The target is 5-formyltetrahydrofolate cyclo-ligase from Betaproteobacteria.

Target sequence: MSNEPLMAEPPPDSPDKSLWRKWLLRSRLSLLPEERQKFEKQMADALSARAVTEGWQRVLVFLPWKGEPDLVMVWRAWHKRGIALGLPVVQAHDAPLQLTDWTPGSPMLKDLMGLPAPFVEDLSTSNAQFDTWVVPCVGVDQLGYRLGAGKGFYDRTIAHREARGLARPRIYGVTFSSSLMPMPIAEPHDLRLDAVLTERGWRDF

Starting design, a 76-residue minibinder: SIEALGPKTIEEYEQEAKDQGYKLAQKLQYSKNKILIKVRNSKGEVELYVIDEKEGTAILVSKEEFLKLVREVNAR

This is the structural model for those sequences.
């Protein structure tokens, strides 16, 4: 049946990021639970297949927040198979994310934004490397640019790593197909994804 | 270290830590009156506290004890 969420209002007809964020967040929260679960299963299968094909060894992942796709079962399965996982931790409002190693089931606190984060003992930041970043997206435009929550953490983190000459990881967005935007909204500093995964499969950029 | 002098709110403890050059890094509500906090001192070293708003204490604890309390919360 339809993959589109049930919305009372049409999507924005302008490139205004704030209007798009508001609409897209409401849109993904309106997905019916049964449909969401089906989509998450489809995404989990496709995500796992690509991890094998590309040989992912160290993967930055996320814990779902406010309607983001719940892929935690994939993270747990990857850990059991020896894939190293990381989570982003907010350490300061205007700084790059701390990318920290994570073992599912390890003790969790809250970061500065109130998000779940593992205990971070060592402030080693520039050497924490993950070959693949799987990142949540509020939206993705037609050119592969990520629309986030508006705080710029991933954008700032990539820019910081590039300024230091660090290798760029594979950067893959995950979102529902209803969050693929029909118009370009990118600004010069927005994070460009190498691909996006939805319940309909991968799209490379 | 953070000094505890009688009943204080968590916000008062956090402000005092900032005034002494400490940076709040992570926190977790343990119970109604107790909060687990991790701070970095002015040298960048990690210090771990249990703050009790009812008793007005800020007790420095070991990593082992801190994580035991975190696990108790996570298990709920």
């Amino acid at each position: 049946m339809s993959n589109e969420p049930l919305m009372a209002e049409p999507p924005p007809d302008s490139p205004d990021k704030s209007l798009w964020r508001k609409w897209l967040l409401r849109s993904r929260l309106s997905l019916l639970p049964e449909e969401r679960q089906k989509f998450e299963k489809q995404m989990a299968d496709a995500l796992s297949a690509r991890a094998v094909t590309e040989g992912w060894q160290r993967v930055l992942v996320f814990l779902p927040w406010k309607g983001e796709p719940d892929l935690v079962m994939v993270w747990r399965a990857w850990h059991k198979r020896g894939i190293a996982l990381g989570l982003p931790v907010v350490q300061a409002h205007d700084a790059p994310l701390q990318l920290t190693d994570w073992t599912p089931g390890s003790p969790m606190l809250k970061d500065l934004m109130g998000l779940p984060a593992p205990f971070v003992e060592d402030l080693s930041t520039s050497n924490a490397q993950f070959d693949t970043w799987v990142v949540p997206c509020v939206g993705v435009d037609q050119l592969g640019y990520r629309l986030g929550a508006g705080k710029g953490f991933y954008d700032r983190t990539i820019a910081h790593r590039e300024a230091r000459g660090l290798a760029r990881p594979r950067i893959y967005g995950v979102t529902f197909s209803s969050s693929l935007m029909p118009m370009p909204i990118a600004e010069p500093h927005d994070l460009r994804l190498d691909a996006v995964l939805t319940e309909r499969g991968w799209r490379d950029f | 270290s953070i000094e505890a002098l009688g009943p204080k709110t968590i916000e008062e403890y956090e402000q005092e830590a900032k005034d002494q050059g400490y940076k709040l890094a992570q926190k977790l509500q343990y119970s109604k009156n107790k909060i687990l906090i991790k701070v970095r001192n002015s040298k960048g070293e990690v210090e771990l506290y249990v703050i009790d708003e009812k008793e007005g204490t800020a007790i420095l604890v070991s990593k082992e004890e801190f994580l035991k309390l975190v696990r108790e919360v996570n298990a709920r």

All structures and changes in binding described here are computed predictions rather than measurements.

## Mutant 1: L48Y

The first change replaces binder residue L48, which lies in the third strand and rests against the target's F119. Once L48Y is introduced, the predicted interaction between binder and target weakens sharply, and the starting design remains the incumbent. The mutant has no reliably modelled placement, so its contacts are unknown. Tyrosine is bulkier than leucine and ends in a hydroxyl, and the space beside F119 may accommodate neither.

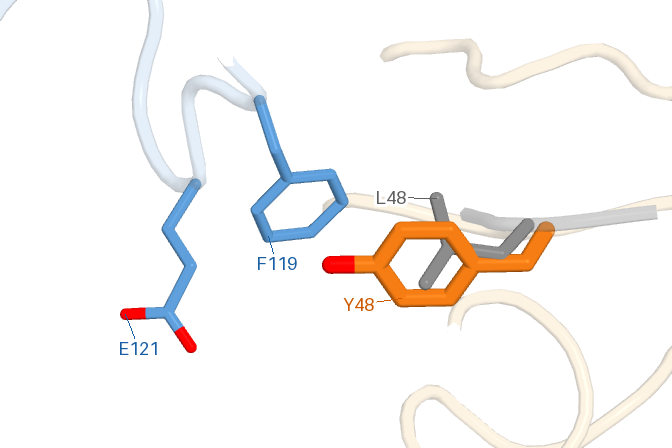
L48Y near target residues F119 and E121, with the old side chain in gray, the new one in orange and the target's residues in blue. These views use one predicted model apiece and draw its polar contacts as dashes; only those that persist from model to model count as bonds in the text.

## Mutant 2: Q26Y

Q26, in the binder's first strand, touches the target's L109 and forms hydrogen bonds to the backbone of P118 and V120. With Q26Y, the binder is predicted to bind far less tightly, and the change is discarded. No dependable complex emerges. A rigid aromatic ring probably cannot reproduce the way a slender, flexible glutamine presents its amide to the target's main chain.

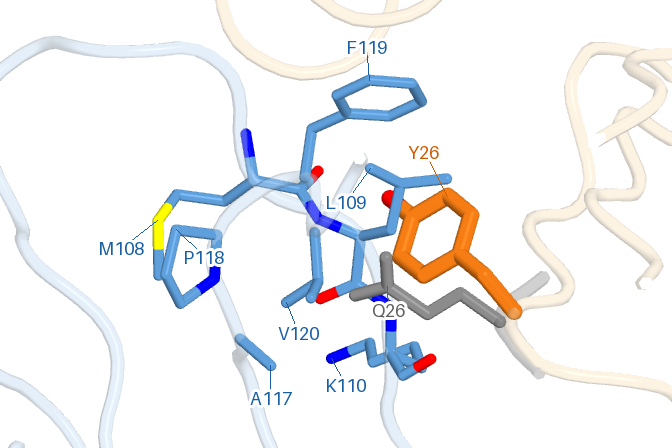
Q26Y, overlaid on the earlier design's pose, near target residues L109, P118 and V120.

## Mutant 3: L24F

L24, also in the first strand, only grazes the target's L112. The L24F mutant is predicted to engage the target about as strongly as the incumbent, which is retained. The phenylalanine brushes Q91 as well as L112, but makes no substantial contact with either. The position seems to lie at the rim, where a larger hydrophobic group finds room but little surface to bury.

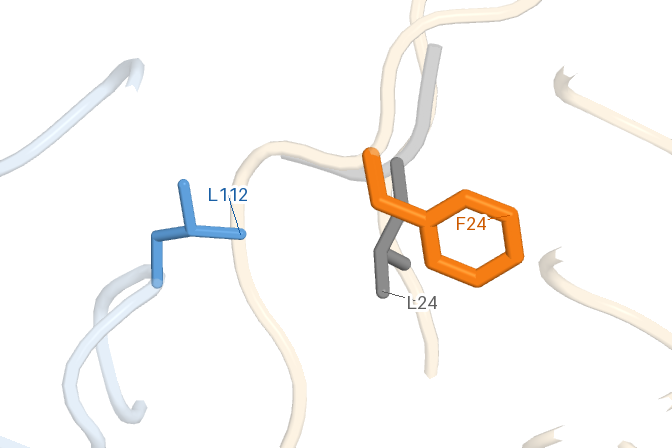
L24F beside target residue L112.

## Mutant 4: L28R

The binder's first strand continues to L28, which lies against L109 and K110 of the target. What L28R does to predicted binding is reduce it severely, so leucine stays. The mutant's position on the target is uncertain. Arginine would put a positive charge next to both a hydrophobic leucine and a like-charged lysine, and either mismatch could explain the loss.

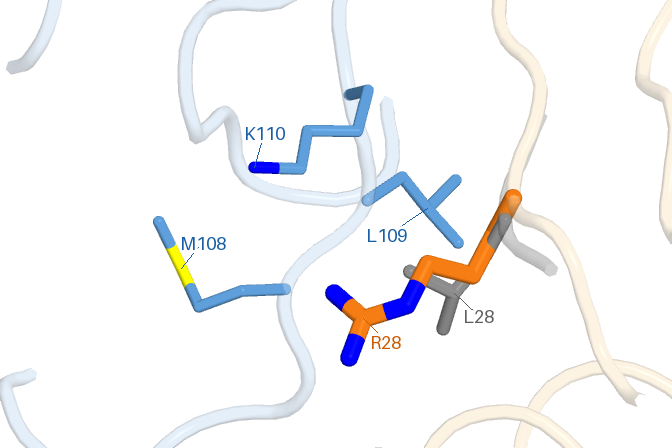
L28R near target residues M108, L109 and K110.

## Mutant 5: K63M and N74K

Both changes fall in the binder's second helix. K63 contacts the target's F119 and E121, forming a salt bridge with the latter, while N74 touches M108 and hydrogen-bonds to its backbone. As long as K63M and N74K are included, the binder is expected to underperform the incumbent by a wide margin, and neither is kept. The complex cannot be modelled with confidence. Methionine cannot form the salt bridge, and lysine is a poor substitute for a short amide, but the pair does not reveal how the cost is divided.

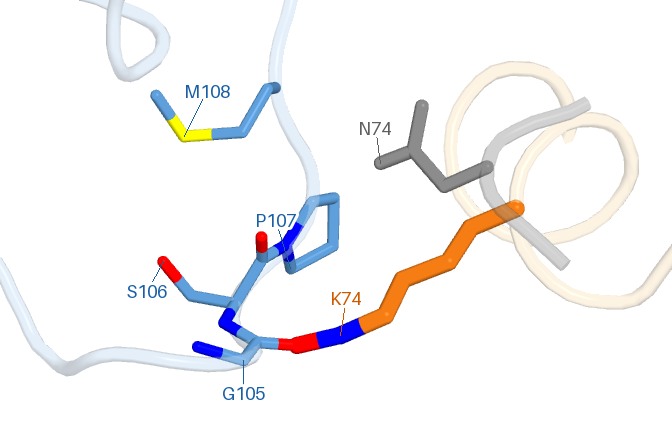
N74K near target residues S106, P107 and M108.

## Mutant 6: R71V

R71, in the same binder helix, leans on the target's P107. The affinity of the R71V mutant is estimated to be close to that of the incumbent, and the change is not adopted. Valine still reaches P107, although the binder's L67 loses its contact with that proline. This suggests that position 71 mainly supplies a little nonpolar surface and that its charge is dispensable.

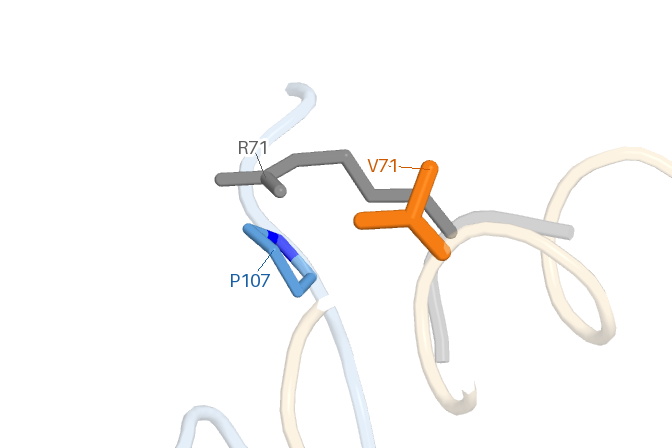
R71V beside target residue P107.

## Mutant 7: Q26E

This change puts an acid in place of the binder glutamine that contacts the target's L109 and bonds to the backbone of P118 and V120. Once Q26E is introduced, the predicted interaction strengthens, and the mutant becomes the incumbent.

E26 keeps the L109 contact and the hydrogen bond to V120, gives up the bond to P118, and now touches F119. Elsewhere in the binder, L24 settles against L112 and R40 gains a hydrogen bond to the V120 backbone. Glutamate preserves the shape of glutamine, which tyrosine did not. Its charge may also be balanced by the binder's K38, which reaches the same stretch of target backbone.

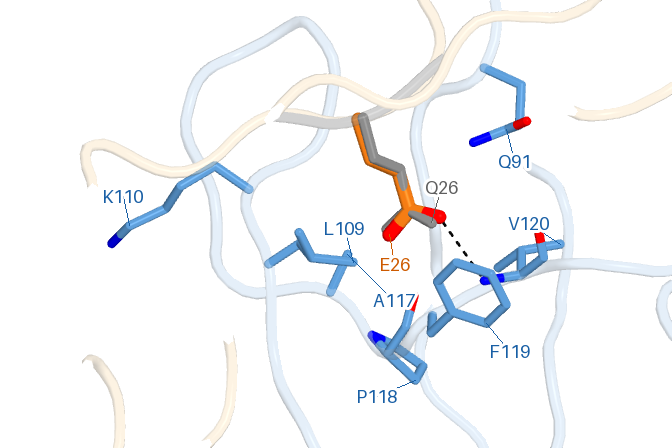
Q26E among target residues L109, P118, F119 and V120.

## Mutant 8: L67A and R71S

These changes shorten side chains one turn apart in the binder's second helix. L67 contacts the target's P107 and F119, and R71 contacts P107. With L67A and R71S, the binder appears in the prediction to bind much less tightly, and the Q26E incumbent stands. No trustworthy arrangement of the chains is found. Together the changes probably remove too much nonpolar cover from P107 and F119. The earlier tolerance of valine at 71 casts suspicion on L67A, but serine is smaller and more polar than valine, so neither change can be singled out.

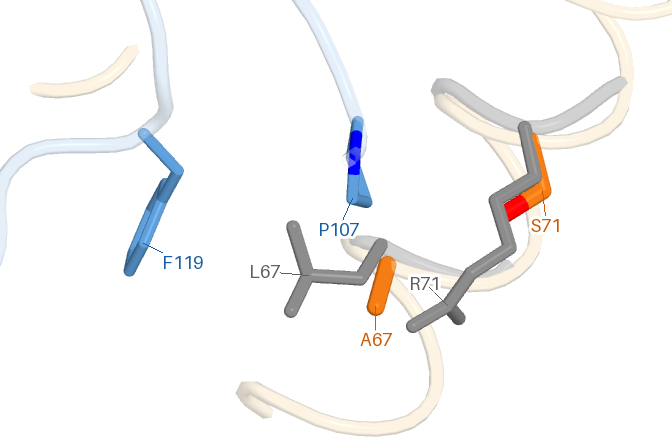
L67A and R71S, overlaid on the earlier design's pose, near target residues P107 and F119.

## Mutant 9: N74F

Here the only change is to N74, the residue near the binder's C-terminus that contacts both the target's M108 side chain and its backbone. The N74F mutant is predicted to engage the target far less strongly than the incumbent and is set aside. It cannot be placed with any certainty. Phenylalanine might seem a good partner for methionine, but its side chain cannot make the hydrogen bond and may be too large for the site.

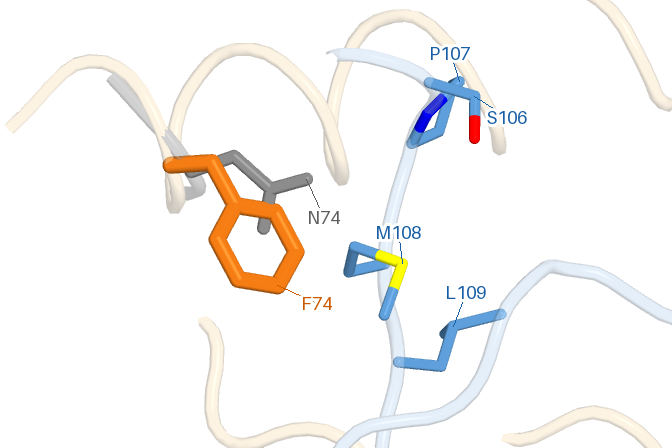
N74F, overlaid on the earlier design's pose, near target residues P107, M108 and L109.

## Mutant 10: N74Q

This change keeps the amide with which the binder's N74 bonds to the target's M108 backbone, and extends it by one methylene. What N74Q does to computed binding is lower it greatly, leaving the incumbent in place. The model again gives no reliable complex. Since neither glutamine nor phenylalanine serves, the site probably demands the particular reach of asparagine as well as its polarity. N74K alone could therefore have accounted for the result of mutant 5.

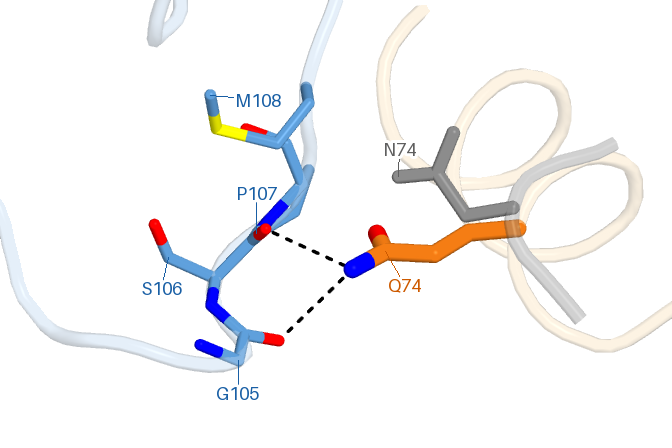
N74Q near target residues S106, P107 and M108.

## Mutant 11: K38M

K38, in the binder's second strand, lies along the target's F119 and donates a hydrogen bond to the V120 backbone. As long as K38M is included in this E26 background, the binder is expected to fall far short of the incumbent, so the mutant is dropped. Its binding mode is unresolved. Methionine has a similar length to lysine but lacks the ammonium group. Besides removing the hydrogen bond, this may leave the binder's E26 partly buried with no countercharge.

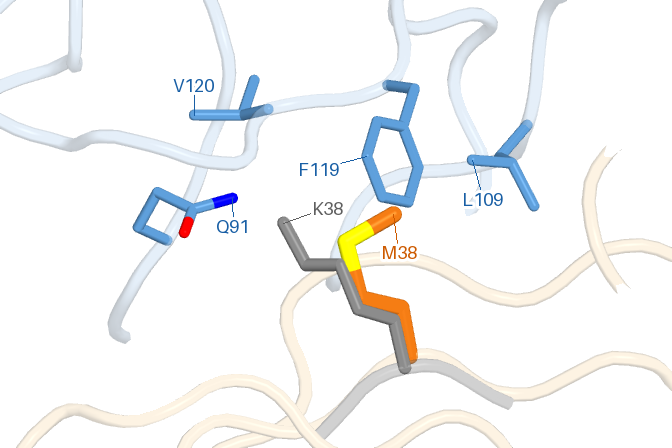
K38M, overlaid on the earlier design's pose, near target residues L109, F119 and V120.

## Mutant 12: E26Q and N74Q

The binder's E26, which touches the target's L109 and F119 and bonds to V120, reverts to glutamine, while N74, the partner of M108, is lengthened. The affinity of this mutant is estimated to be much lower than that of the incumbent, which carries on unchanged. There is no credible model of its contacts. The sequence amounts to the starting design plus N74Q, so glutamine at 74 appears harmful whether position 26 is charged or neutral.

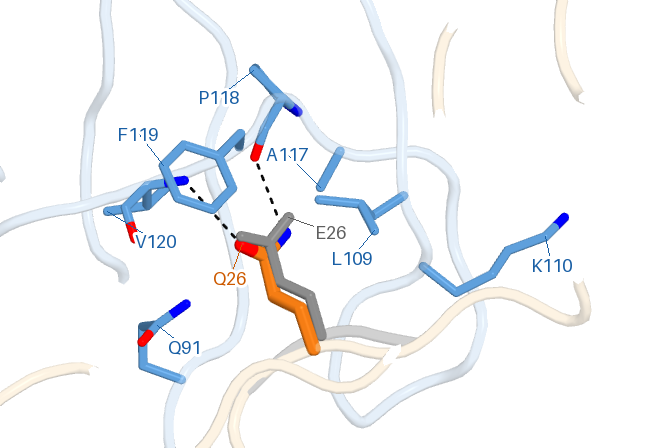
E26Q near target residues L109, P118, F119 and V120.

## Mutant 13: E26Q and K38M

The same reversion is now paired with methionine at binder position 38. In the incumbent, E26 and K38 each touch the target's F119 and bond to the V120 backbone, and E26 also meets L109. Once E26Q and K38M are introduced, the modelled interaction strengthens, and both are carried forward in a new incumbent.

Q26 retains its contacts with L109 and V120 and recovers the hydrogen bond to P118, though it leaves F119. M38 makes nonpolar contact with F119 and V120, while the binder's K63 draws slightly away from E121 without losing the salt bridge. The comparison with mutant 11 shows that the effect of methionine depends on position 26. A plausible reading is that glutamate needs the lysine, whereas neutral glutamine allows a hydrophobic neighbour that suits F119 and is cheaper to bury. This incumbent differs from the starting design only by K38M.

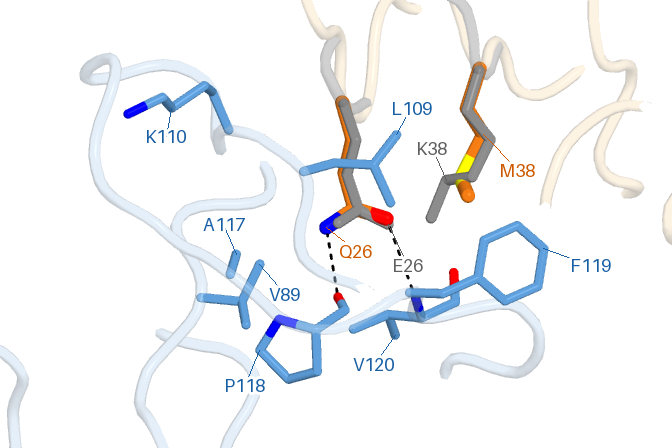
E26Q and K38M among target residues L109, P118, F119 and V120.

## Mutant 14: K27F

K27, in the binder's first strand, meets the target only through a main-chain hydrogen bond with K110. With K27F, the binder is predicted to bind more tightly, and the mutant takes over as the incumbent.

The main-chain bond survives, and the new ring lies against K110 and G114. Elsewhere, the binder's E14 gains a hydrogen bond to the target's H93, and M38 loses contact with V120. Glycine leaves the target's backbone exposed and lysine has a long aliphatic stem, which together could make a good seat for a flat ring. Removing a positive charge beside K110 may also help.

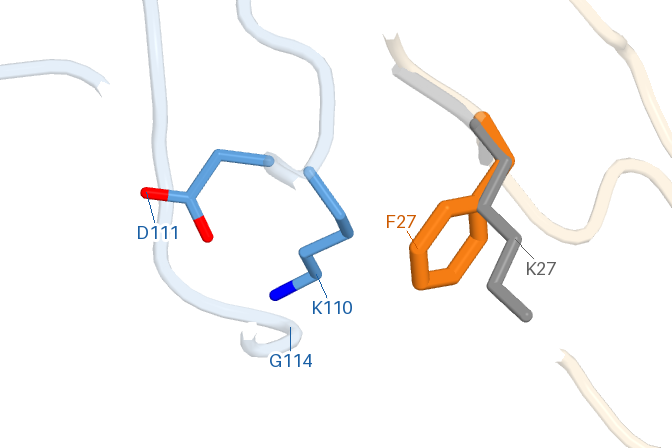
K27F beside target residues K110, D111 and G114.

## Mutant 15: Q26W

This change puts the largest side chain at binder position 26, where glutamine touches the target's L109 and bonds to the backbone of P118 and V120. The Q26W mutant is predicted to engage the target far more weakly than the incumbent and is not retained.

Tryptophan reaches V89, K110, D111, A117, V120 and L123 of the target, but loses the L109 contact and the hydrogen bonds. The binder's F27 also leaves G114, and R40 no longer bonds to the backbone of V120 and E121. The ring seems to gain its contacts by displacing a well-matched polar arrangement, consistent with the result for tyrosine.

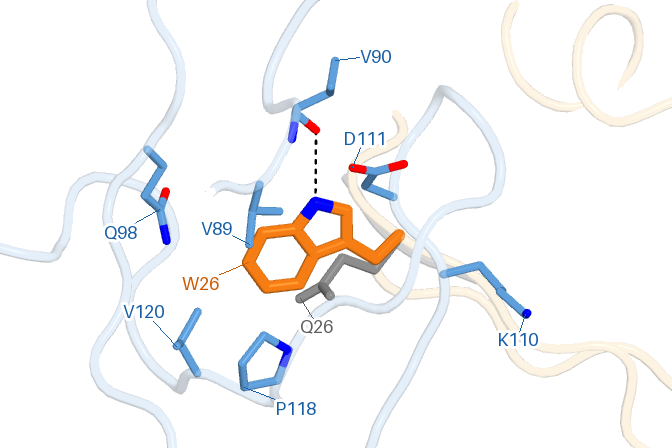
Q26W among target residues V89, K110, D111, P118 and V120.

## What the target wants from a binder

The best design overall is mutant 14, which differs from the start by K27F and K38M. Its predicted binding is far better than that of the starting design, and its interface is modelled with confidence.

Final design: SIEALGPKTIEEYEQEAKDQGYKLAQFLQYSKNKILIMVRNSKGEVELYVIDEKEGTAILVSKEEFLKLVREVNAR

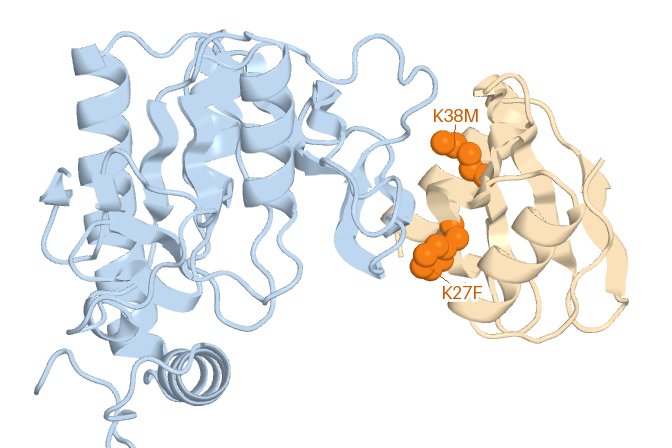
The final complex, with the target in pale blue, the binder in pale orange and the side chains that differ from the start as orange spheres.

The predictions favor a binder that pairs its first strand with the target at K110 and covers P107, L109 and F119 with nonpolar side chains. In this design that cover comes from L28, M38, L48, F66, L67 and V70, although F66 and V70 were never varied. An aromatic ring at 27 adds contact with K110 and G114.

Around this patch, the predictions favor closely fitted polar groups: asparagine at 74 for the M108 backbone, and glutamine at 26 for the backbone of P118 and V120. Glutamate also serves at 26 when lysine occupies 38, but glutamine with methionine is preferred. The binder's R40 and K63 add backbone hydrogen bonds and a salt bridge to the target's E121, with their individual worth untested. Positions 24 and 71 accept the hydrophobic replacements tried without a clear gain.

The changes to avoid, on these predictions, are aromatic rings at 26, tyrosine at 48, arginine at 28, larger residues at 74, shortening 67 and 71 together, and glutamate at 26 without its lysine neighbour.